# Fitting a minibinder to a proteasome assembly chaperone family protein

How can a small protein cover greasy side chains that lie among charged ones? This site on a Thermoprotei proteasome assembly chaperone family protein combines a long helix, where leucines mingle with glutamates and lysines, with a neighboring patch of aromatic rings and prolines. A binder must shield nonpolar surface while leaving charges with partners or water.

Target sequence: MVMVKILVKGEFRDSLKGREWVTITGFPGFGFTGYITCRYIAVKLGAIKIGNIIATGMPDFTFIDDYGLASPHEILADFKNGIIIVINHINPKTMYRAKFSIKLAEWFKSIGVKEVFLIGGLDIRFKEGKGELMWLTTSTCKRRLKEPRMEKGLYIVGPLASLITVFESEGIPALILLPFVEPSRPEPRAAAIAIRKINELLNLNIPVSELLEHAKVIEETESKLRELERKLQTEERGMRTYI

Starting binder: MKTRKEQLKEEAIEVVKELKEADLEVMKKYAPGFVAAELESFDPSKYFDKLFGEHYGKRIEKIENA

Modelled complex:
């Protein structure tokens, strides 16, 4: 039988009640964008680790991170801003994914979560025009953004989709932010785009310059590579003969 | 002696390696806890190599076959 439990440190249990919370979460999906975004926000806000999510079949590991002892699925709180961040260092395995989503929704409702921000990524191959992200909401979230809304023909899969399904079913208001990403490698620019939008929507000033500096190095290296690949294409075409 | 095409391939492969190193630096800094259940030791560079090794290998293969 699959078990999922949310374990909050005793010293914080009463502090979670009697106020409104906004939550932010995501997964190491396309470009690792959800995970990088959530961890970066937690570190920059100085969020405090308050608990863990444990599950049957979850890989067991721990390490020391910038905010202290870390585990595969953890809960941090920024009490100053009323923000809870759920950091997922791994994708929840299929065995416990559905129950993970159900238990998280139950917990959010129990502590009075006002709104959820879900961070994912869209394959950059579907980008049209200059917009840096797409978005969608669960039906109880009334936010409308200026960026293009996600439309027919695109799909969300994996643990993010599981959360959206459960939150929609439970009437939890959620905004899903989907920066465009290269799916197969880390995307610090996509994380910066998500954080800038979160800053705008929550009136925060989380600095993103570190992410953009790393993104610039990657993008310059990628540009150099594309130029060399173009030169190889020209060498191949120059050697072909037409009758 | 190396042809122009062979020189371009070697240079492109070195740039793929530079790109892999830049991506690894991002993983070490911003995603240090990303670990698959089957890793025998926690080492982000080994885990990154397992996950992304096929990606960069395929890009190198395309360059070599250009």

The 66-residue binder lays its first helix along the target's His214 to Leu232 stretch. Its second helix meets the target's Phe32 and Tyr35, while its third reaches the target's Ser184 loop and long helix.

All structures and outcomes are computed rather than measured, with each mutation's effect inferred from how a model rates the predicted interface. Each variant is made from, and compared with, the incumbent, the best binder so far.

## Met27 to Phe, Phe34 to Glu, Ile63 to Leu

What happens when all three helices change at once?

Predicted binding is greatly reduced. Position 27 still contacts the target's Phe32 and Pro186, and position 63 remains peripheral. Glu34 keeps the old ring's target neighbors, Pro28 and Phe32, placing a charge against nonpolar surface. That may be costly, though this variant cannot separate the mutations.

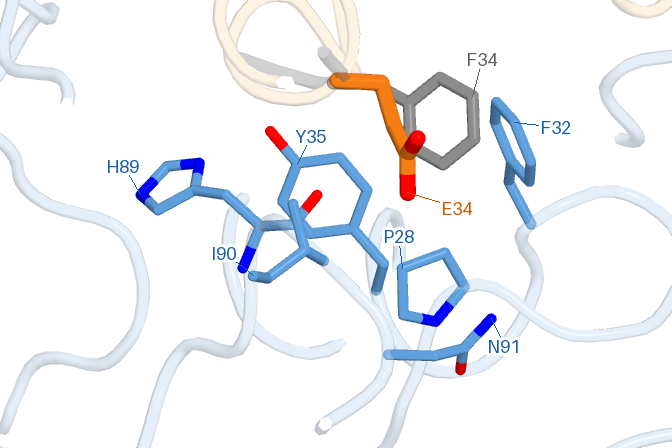
Phe34 to Glu, with the old side chain gray, the new one orange, and target residues including Pro28, Phe32 and Tyr35 blue. Only one of the repeated predictions is pictured each time, with dashes for its possible hydrogen bonds; the description keeps to bonds found in a majority of the models.

## Lys9 to Trp, Glu11 to Leu, Glu18 to Ser, Ala31 to Trp

How does the binder fare with three first-helix charges removed and a larger residue in the following loop?

It suffers a large reduction in predicted binding. In the incumbent, Lys9, Glu11 and Ala31 touch the target's Leu232, Leu228 and Tyr35, respectively, while Glu18 is marginal. The variant cannot be placed reliably, so crowding by Trp31 is only a guess.

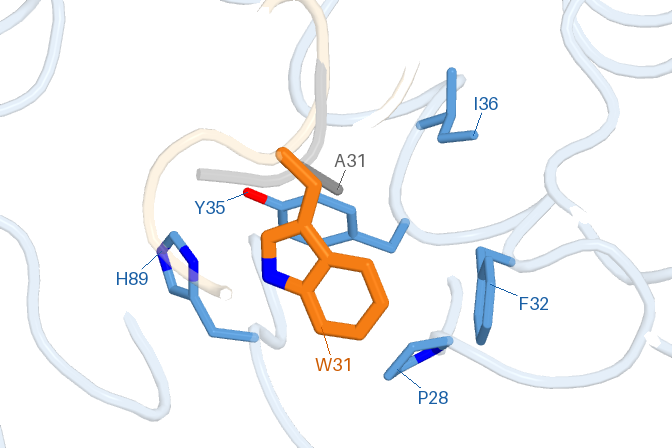
Ala31 to Trp beside the target's Phe32, Tyr35 and Ile36.

## Tyr30 to Phe

Does the hydroxyl on this ring at the end of the first helix matter?

Predicted binding is essentially unchanged, and the incumbent stays. Phenylalanine, like tyrosine, nestles among the target's Ile36, Tyr40, Leu211 and His214, and it also touches Glu210. The ring appears to do the work.

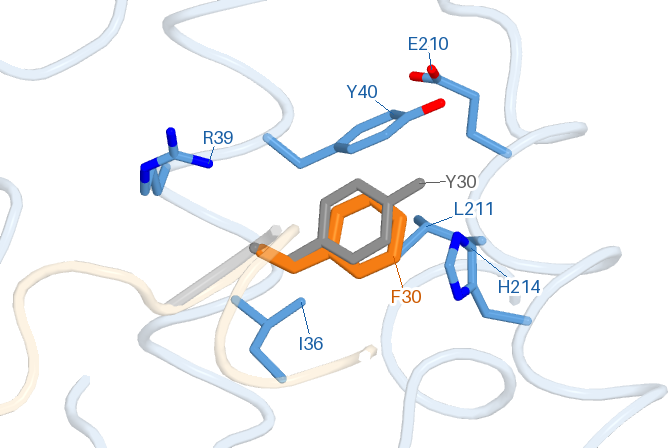
Tyr30 to Phe among the target's Ile36, Tyr40, Leu211 and His214.

## Val15 to Tyr, Val16 to Trp, Glu25 to Gln

What do two aromatic rings and an amide do to the first helix?

They reduce predicted binding. Tyr15 keeps valine's partners on the long target helix, Trp16 adds a hydrogen bond to the target's Glu229, and Gln25 makes no lasting contact. However, the binder's Arg59 loses its salt bridge to target Glu222 and its contact with Leu225, perhaps displaced by the added bulk.

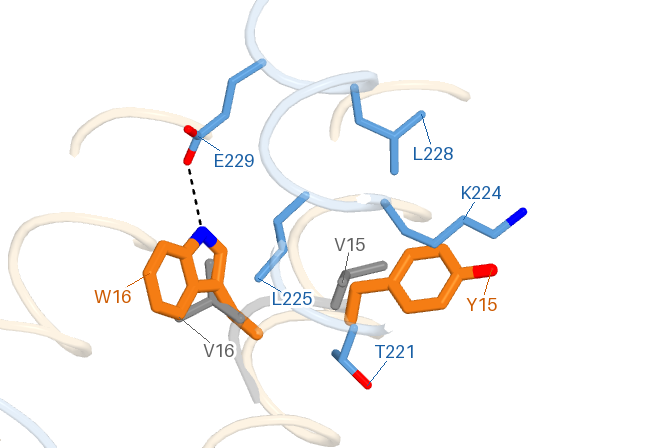
Val15 to Tyr and Val16 to Trp near the target's Leu225, Leu228 and Glu229.

## Phe34 to Glu

What does this second-helix mutation do alone?

Predicted binding is reduced. Glutamate still lies against the target's Pro28 and Phe32 and adds Tyr35, but these neighbors probably compensate poorly for stripping water from a charge. The loss is smaller than when Met27 to Phe and Ile63 to Leu accompany it, suggesting that one or both add a cost.

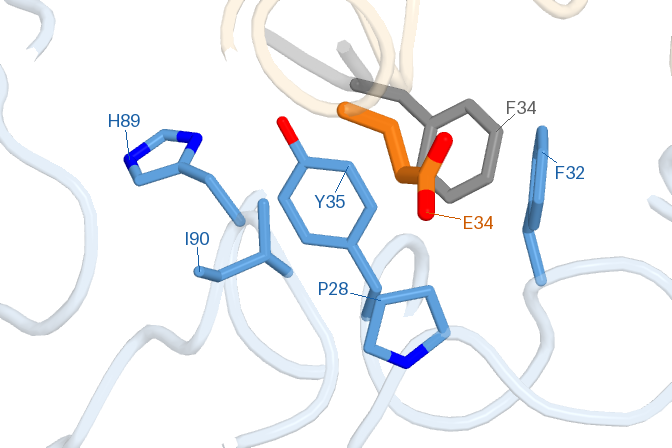
Phe34 to Glu beside the target's Pro28, Phe32 and Tyr35.

## Ala12 to Thr, Leu19 to Met, Arg59 to Ala, Ala66 to Trp

What follows from changing four residues facing the long target helix?

A sharp reduction in predicted binding follows. Thr12 adds contact with target Leu232, and the terminal Trp66 gains packing and a hydrogen bond to target Glu236. Yet Met19 leaves target Ile218, and Ala59 cannot keep arginine's salt bridges to target Glu222 and Glu229. These losses plausibly outweigh the gains.

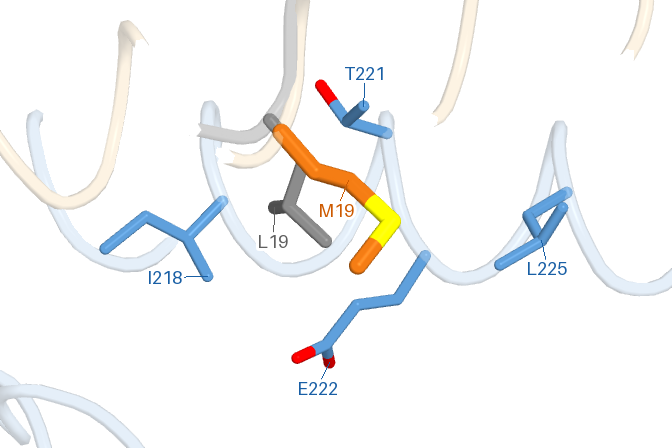
Leu19 to Met near the target's Ile218, Thr221, Glu222 and Leu225.

## Ala22 to Leu

How does a longer nonpolar side chain fare at this first-helix position?

Predicted binding improves, and this variant becomes the incumbent. Alanine only grazes the target's Val217 and Ile218, whereas leucine rests against both and against Thr221. It probably fills spare room over a hydrophobic patch.

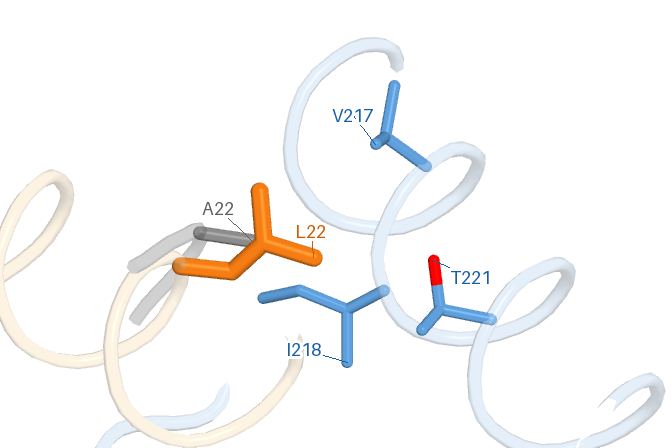
Ala22 to Leu with the target's Val217, Ile218 and Thr221.

## Leu19 to Asn, Pro32 to Leu, Ala36 to Phe

What if the first helix gains a polar residue and the second gains bulk?

Predicted binding is strongly reduced. Asn19 trades packing against the target's Thr221 and Glu222 for a hydrogen bond to Glu222. Leu32 loses proline's contacts with target Arg39 and Phe63, and Phe36 loses alanine's contact with target Phe61. Any of these packing losses could contribute.

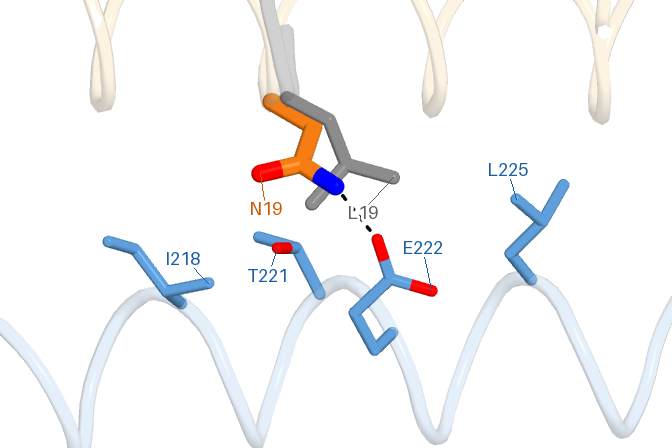
Leu19 to Asn near the target's Thr221 and Glu222.

## Tyr30 to Phe, Phe34 to Tyr, Tyr47 to Ala, His55 to Phe

What comes of revising aromatic residues across all three helices?

The result is improved predicted binding, and all four mutations carry forward. In the third helix, Phe55 replaces histidine's hydrogen bond to target Ser184 with packing across Glu182, Ser184 and Arg185. Phe30 and Tyr34 keep their predecessors' neighbors, and position 47 stays off the interface. The broader contact at 55 is a plausible cause, but it is not isolated.

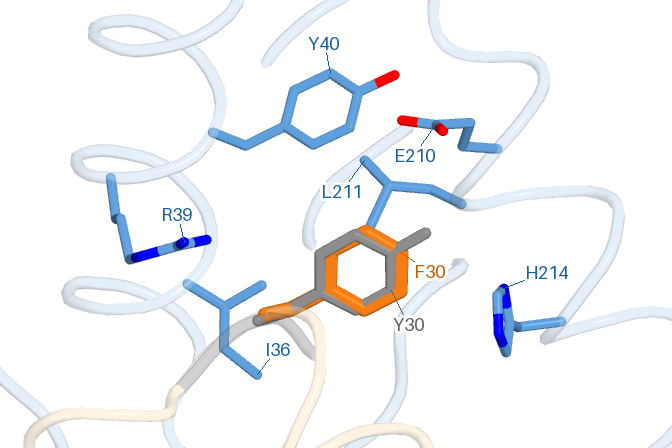
Tyr30 to Phe with the target's Ile36, Tyr40, Glu210 and His214.

## Phe52 to Met

How does a flexible chain compare with a ring in the third helix?

Methionine reduces predicted binding. It keeps contact with the target's Pro186 and reaches Ser184 and Arg185, but gives up Phe32. Packing between the two aromatic rings seems worth more than the added loop contacts.

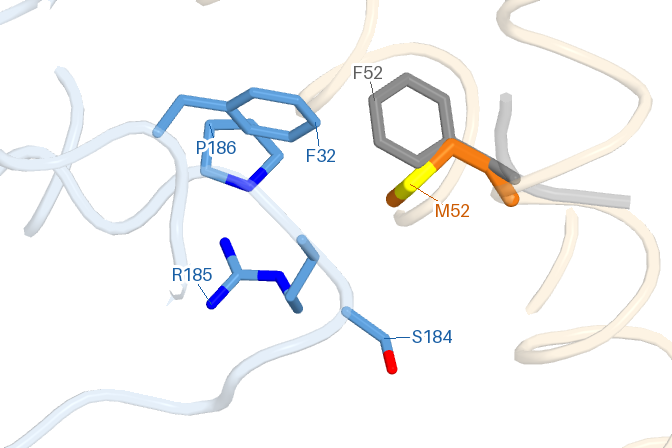
Phe52 to Met near the target's Phe32, Ser184, Arg185 and Pro186.

## Lys9 to Ile, Ala12 to Arg, Tyr56 to Lys

What is the effect of redistributing positive charge over the first and third helices?

Predicted binding is reduced. Ile9 retains target Leu232 and position 56 remains marginal, but Arg12 exchanges target Leu228 for Leu225 and Leu232. A long, charged residue may sit badly among these leucines. The binder's Asp23 also loses its salt bridge to target Arg185.

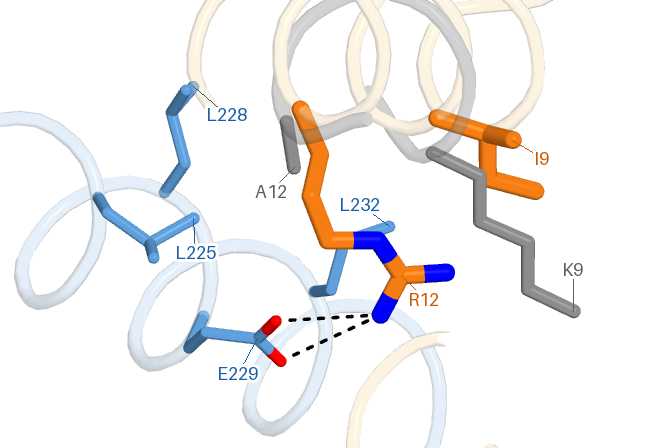
Ala12 to Arg and Lys9 to Ile along the target's Leu225, Leu228 and Leu232.

## Met27 to Ile, Lys58 to Asp, Ala66 to Ile

How do two isoleucines and a third-helix charge reversal fare?

Together they improve predicted binding and give a new incumbent. Ile27 preserves methionine's contacts with the target's Phe32 and Pro186, while Ile66 reaches target Leu232, where alanine only skimmed Glu236. Position 58 has no lasting target contact either way. Better nonpolar packing may explain the gain, though no single mutation can claim it.

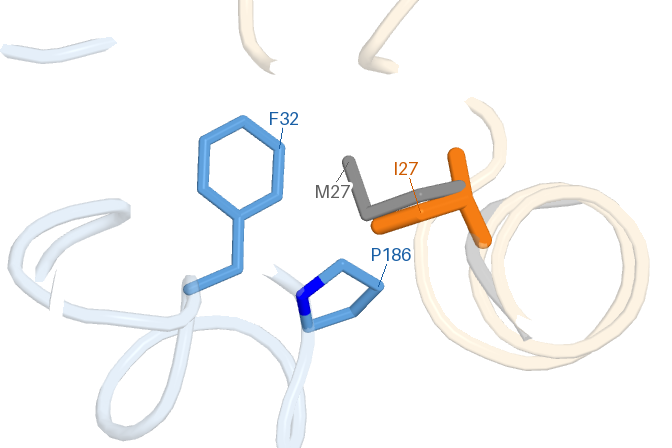
Met27 to Ile beside the target's Phe32 and Pro186.

## Ala12 to Leu, Glu18 to Ala, Pro32 to Tyr, Tyr56 to Ala

What happens when two interface residues grow and two peripheral ones shrink?

Predicted binding is greatly reduced. In the incumbent, Ala12 meets target Leu228 and Pro32 meets target Arg39 and Phe63. Larger residues might not fit there, but the variant has no dependable placement from which to read new contacts.

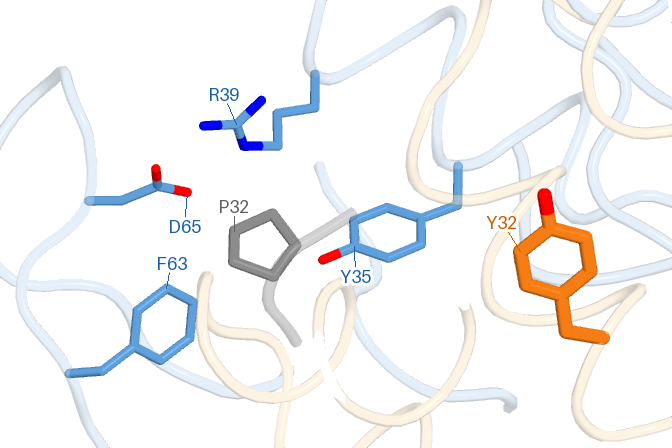
Pro32 to Tyr, with the variant overlaid on the incumbent's pose, near the target's Tyr35, Arg39 and Phe63.

## Val16 to Ile, Ala31 to Ser, Ser41 to Gly

How much do small changes to the first helix and two loops matter?

Here they reduce predicted binding sharply. Ile16 still touches target Leu225, Ser31 still touches target Phe32 and Tyr35, and position 41 stays off the interface, so these contacts explain little. Elsewhere, the binder's Leu39 and Leu51 lose target Phe61 and Phe32, respectively, possibly reflecting a shifted loop.

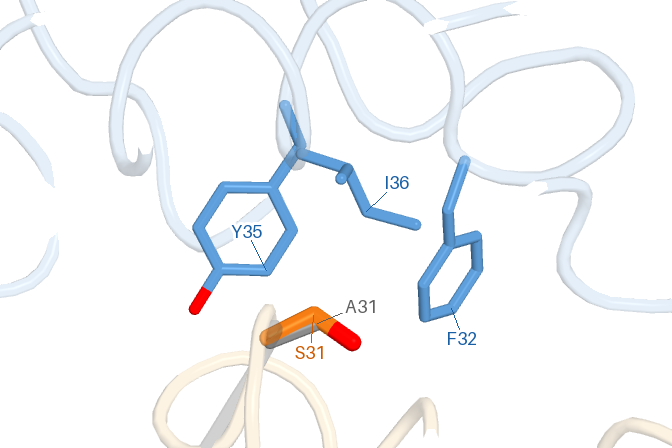
Ala31 to Ser beside the target's Phe32, Tyr35 and Ile36.

## Glu54 to Lys, Tyr56 to His, Lys62 to Arg

What comes of these three mutations along the third helix?

A large reduction in predicted binding results. Of the original residues, only Tyr56 even brushes the target, at Arg185 and Pro186, and no replacement makes steady contact. The binder's Asp23 loses its salt bridge to target Arg185, suggesting an indirect effect.

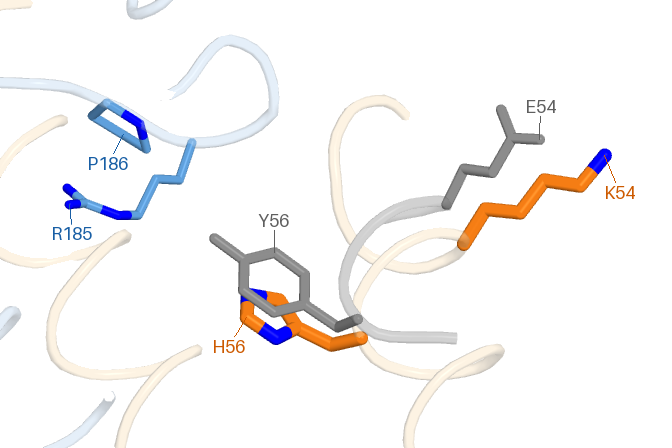
Tyr56 to His and Glu54 to Lys with the target's Arg185 and Pro186.

## Pro44 to Asp

What does replacing this proline early in the third helix do?

Predicted binding is strongly reduced. Neither residue holds contact with the target, so direct interactions do not explain it. Proline's constrained backbone may help position the preceding loop, where the binder's Leu39 now loses target Phe61.

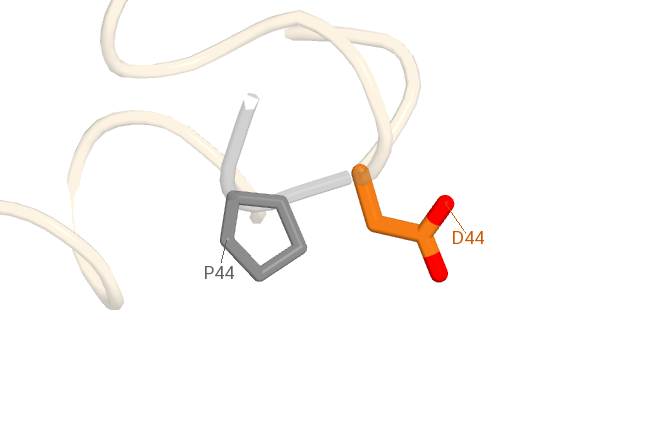
Pro44 to Asp, with the old binder overlaid on the new pose and no target residue close enough to draw.

## Ile27 to Met, Ala31 to Met, Ala36 to Leu, Phe55 to Tyr

How does the binder respond to four changes around the target's aromatic patch and nearby loop?

Its predicted binding is much reduced. Met31 adds target Ile36 and Pro186, and Leu36 adds target Phe63. However, Met27 loses the contacts isoleucine made, and Tyr55 loses target Glu182. Because Met27 does touch the target in earlier designs, the enlarged residue 31 may be displacing it.

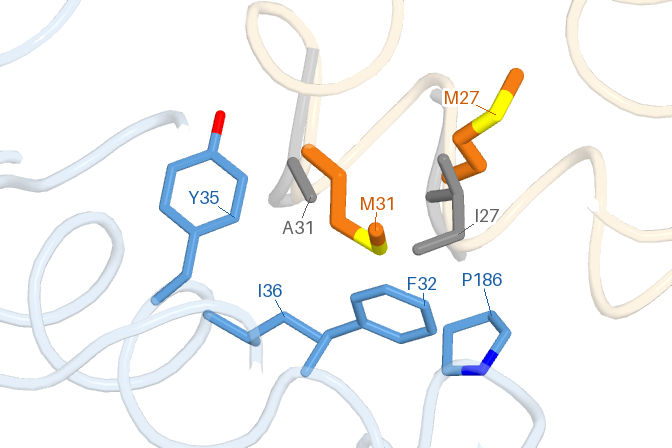
Ala31 to Met and Ile27 to Met near the target's Phe32, Tyr35, Ile36 and Pro186.

## The final design

The best design carries Ala22 to Leu, Met27 to Ile, Tyr30 to Phe, Phe34 to Tyr, Tyr47 to Ala, His55 to Phe, Lys58 to Asp and Ala66 to Ile. Its predicted binding is greatly improved over the start, and its interface is modelled with confidence.

Final sequence: MKTRKEQLKEEAIEVVKELKELDLEVIKKFAPGYVAAELESFDPSKAFDKLFGEFYGDRIEKIENI

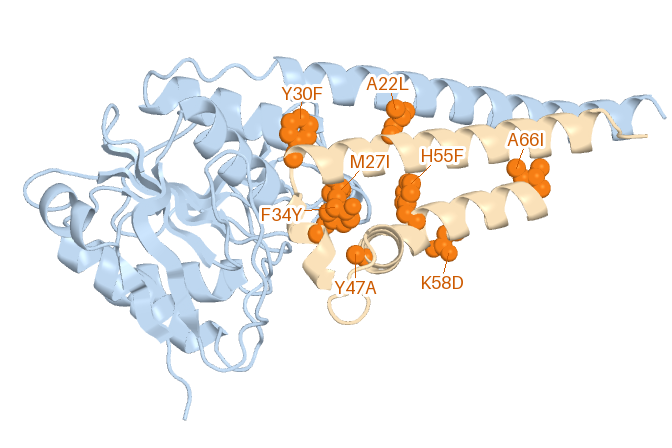
The final complex, with the target pale blue, the binder pale orange and side chains that differ from the start as orange spheres.

## What does this target want from a binder?

Along the long target helix, the predictions favor aliphatic side chains sized to the available room: the binder's Leu8, Ala12, Val15, Val16, Leu22 and Ile66. Leu22 has the clearest support, since it improves predicted binding alone.

Elsewhere they favor rings: Phe or Tyr at binder position 30 against the target's Ile36 and Tyr40, Phe52 against target Phe32, and Phe55 across the target's Ser184 loop. The binder's Ile27, Ala31, Pro32 and Ala36 supply compact packing around the aromatic patch. Salt bridges complement this, joining the binder's Asp23 to target Arg185, its Lys29 to target Glu210, and its Arg59 to target Glu222 and Glu229.

In the binder, the predictions disfavor glutamate at 34, methionine at 52 and aspartate in place of Pro44, even though that proline lies off the interface. Bulky residues at 12, 15, 16, 31, 32 and 36, replacements for Leu19 or Tyr56, and loss of Arg59 also look unfavorable, although that evidence comes only from combined mutations. Overall, the predictions favor new nonpolar contact that leaves most of the existing interface in place.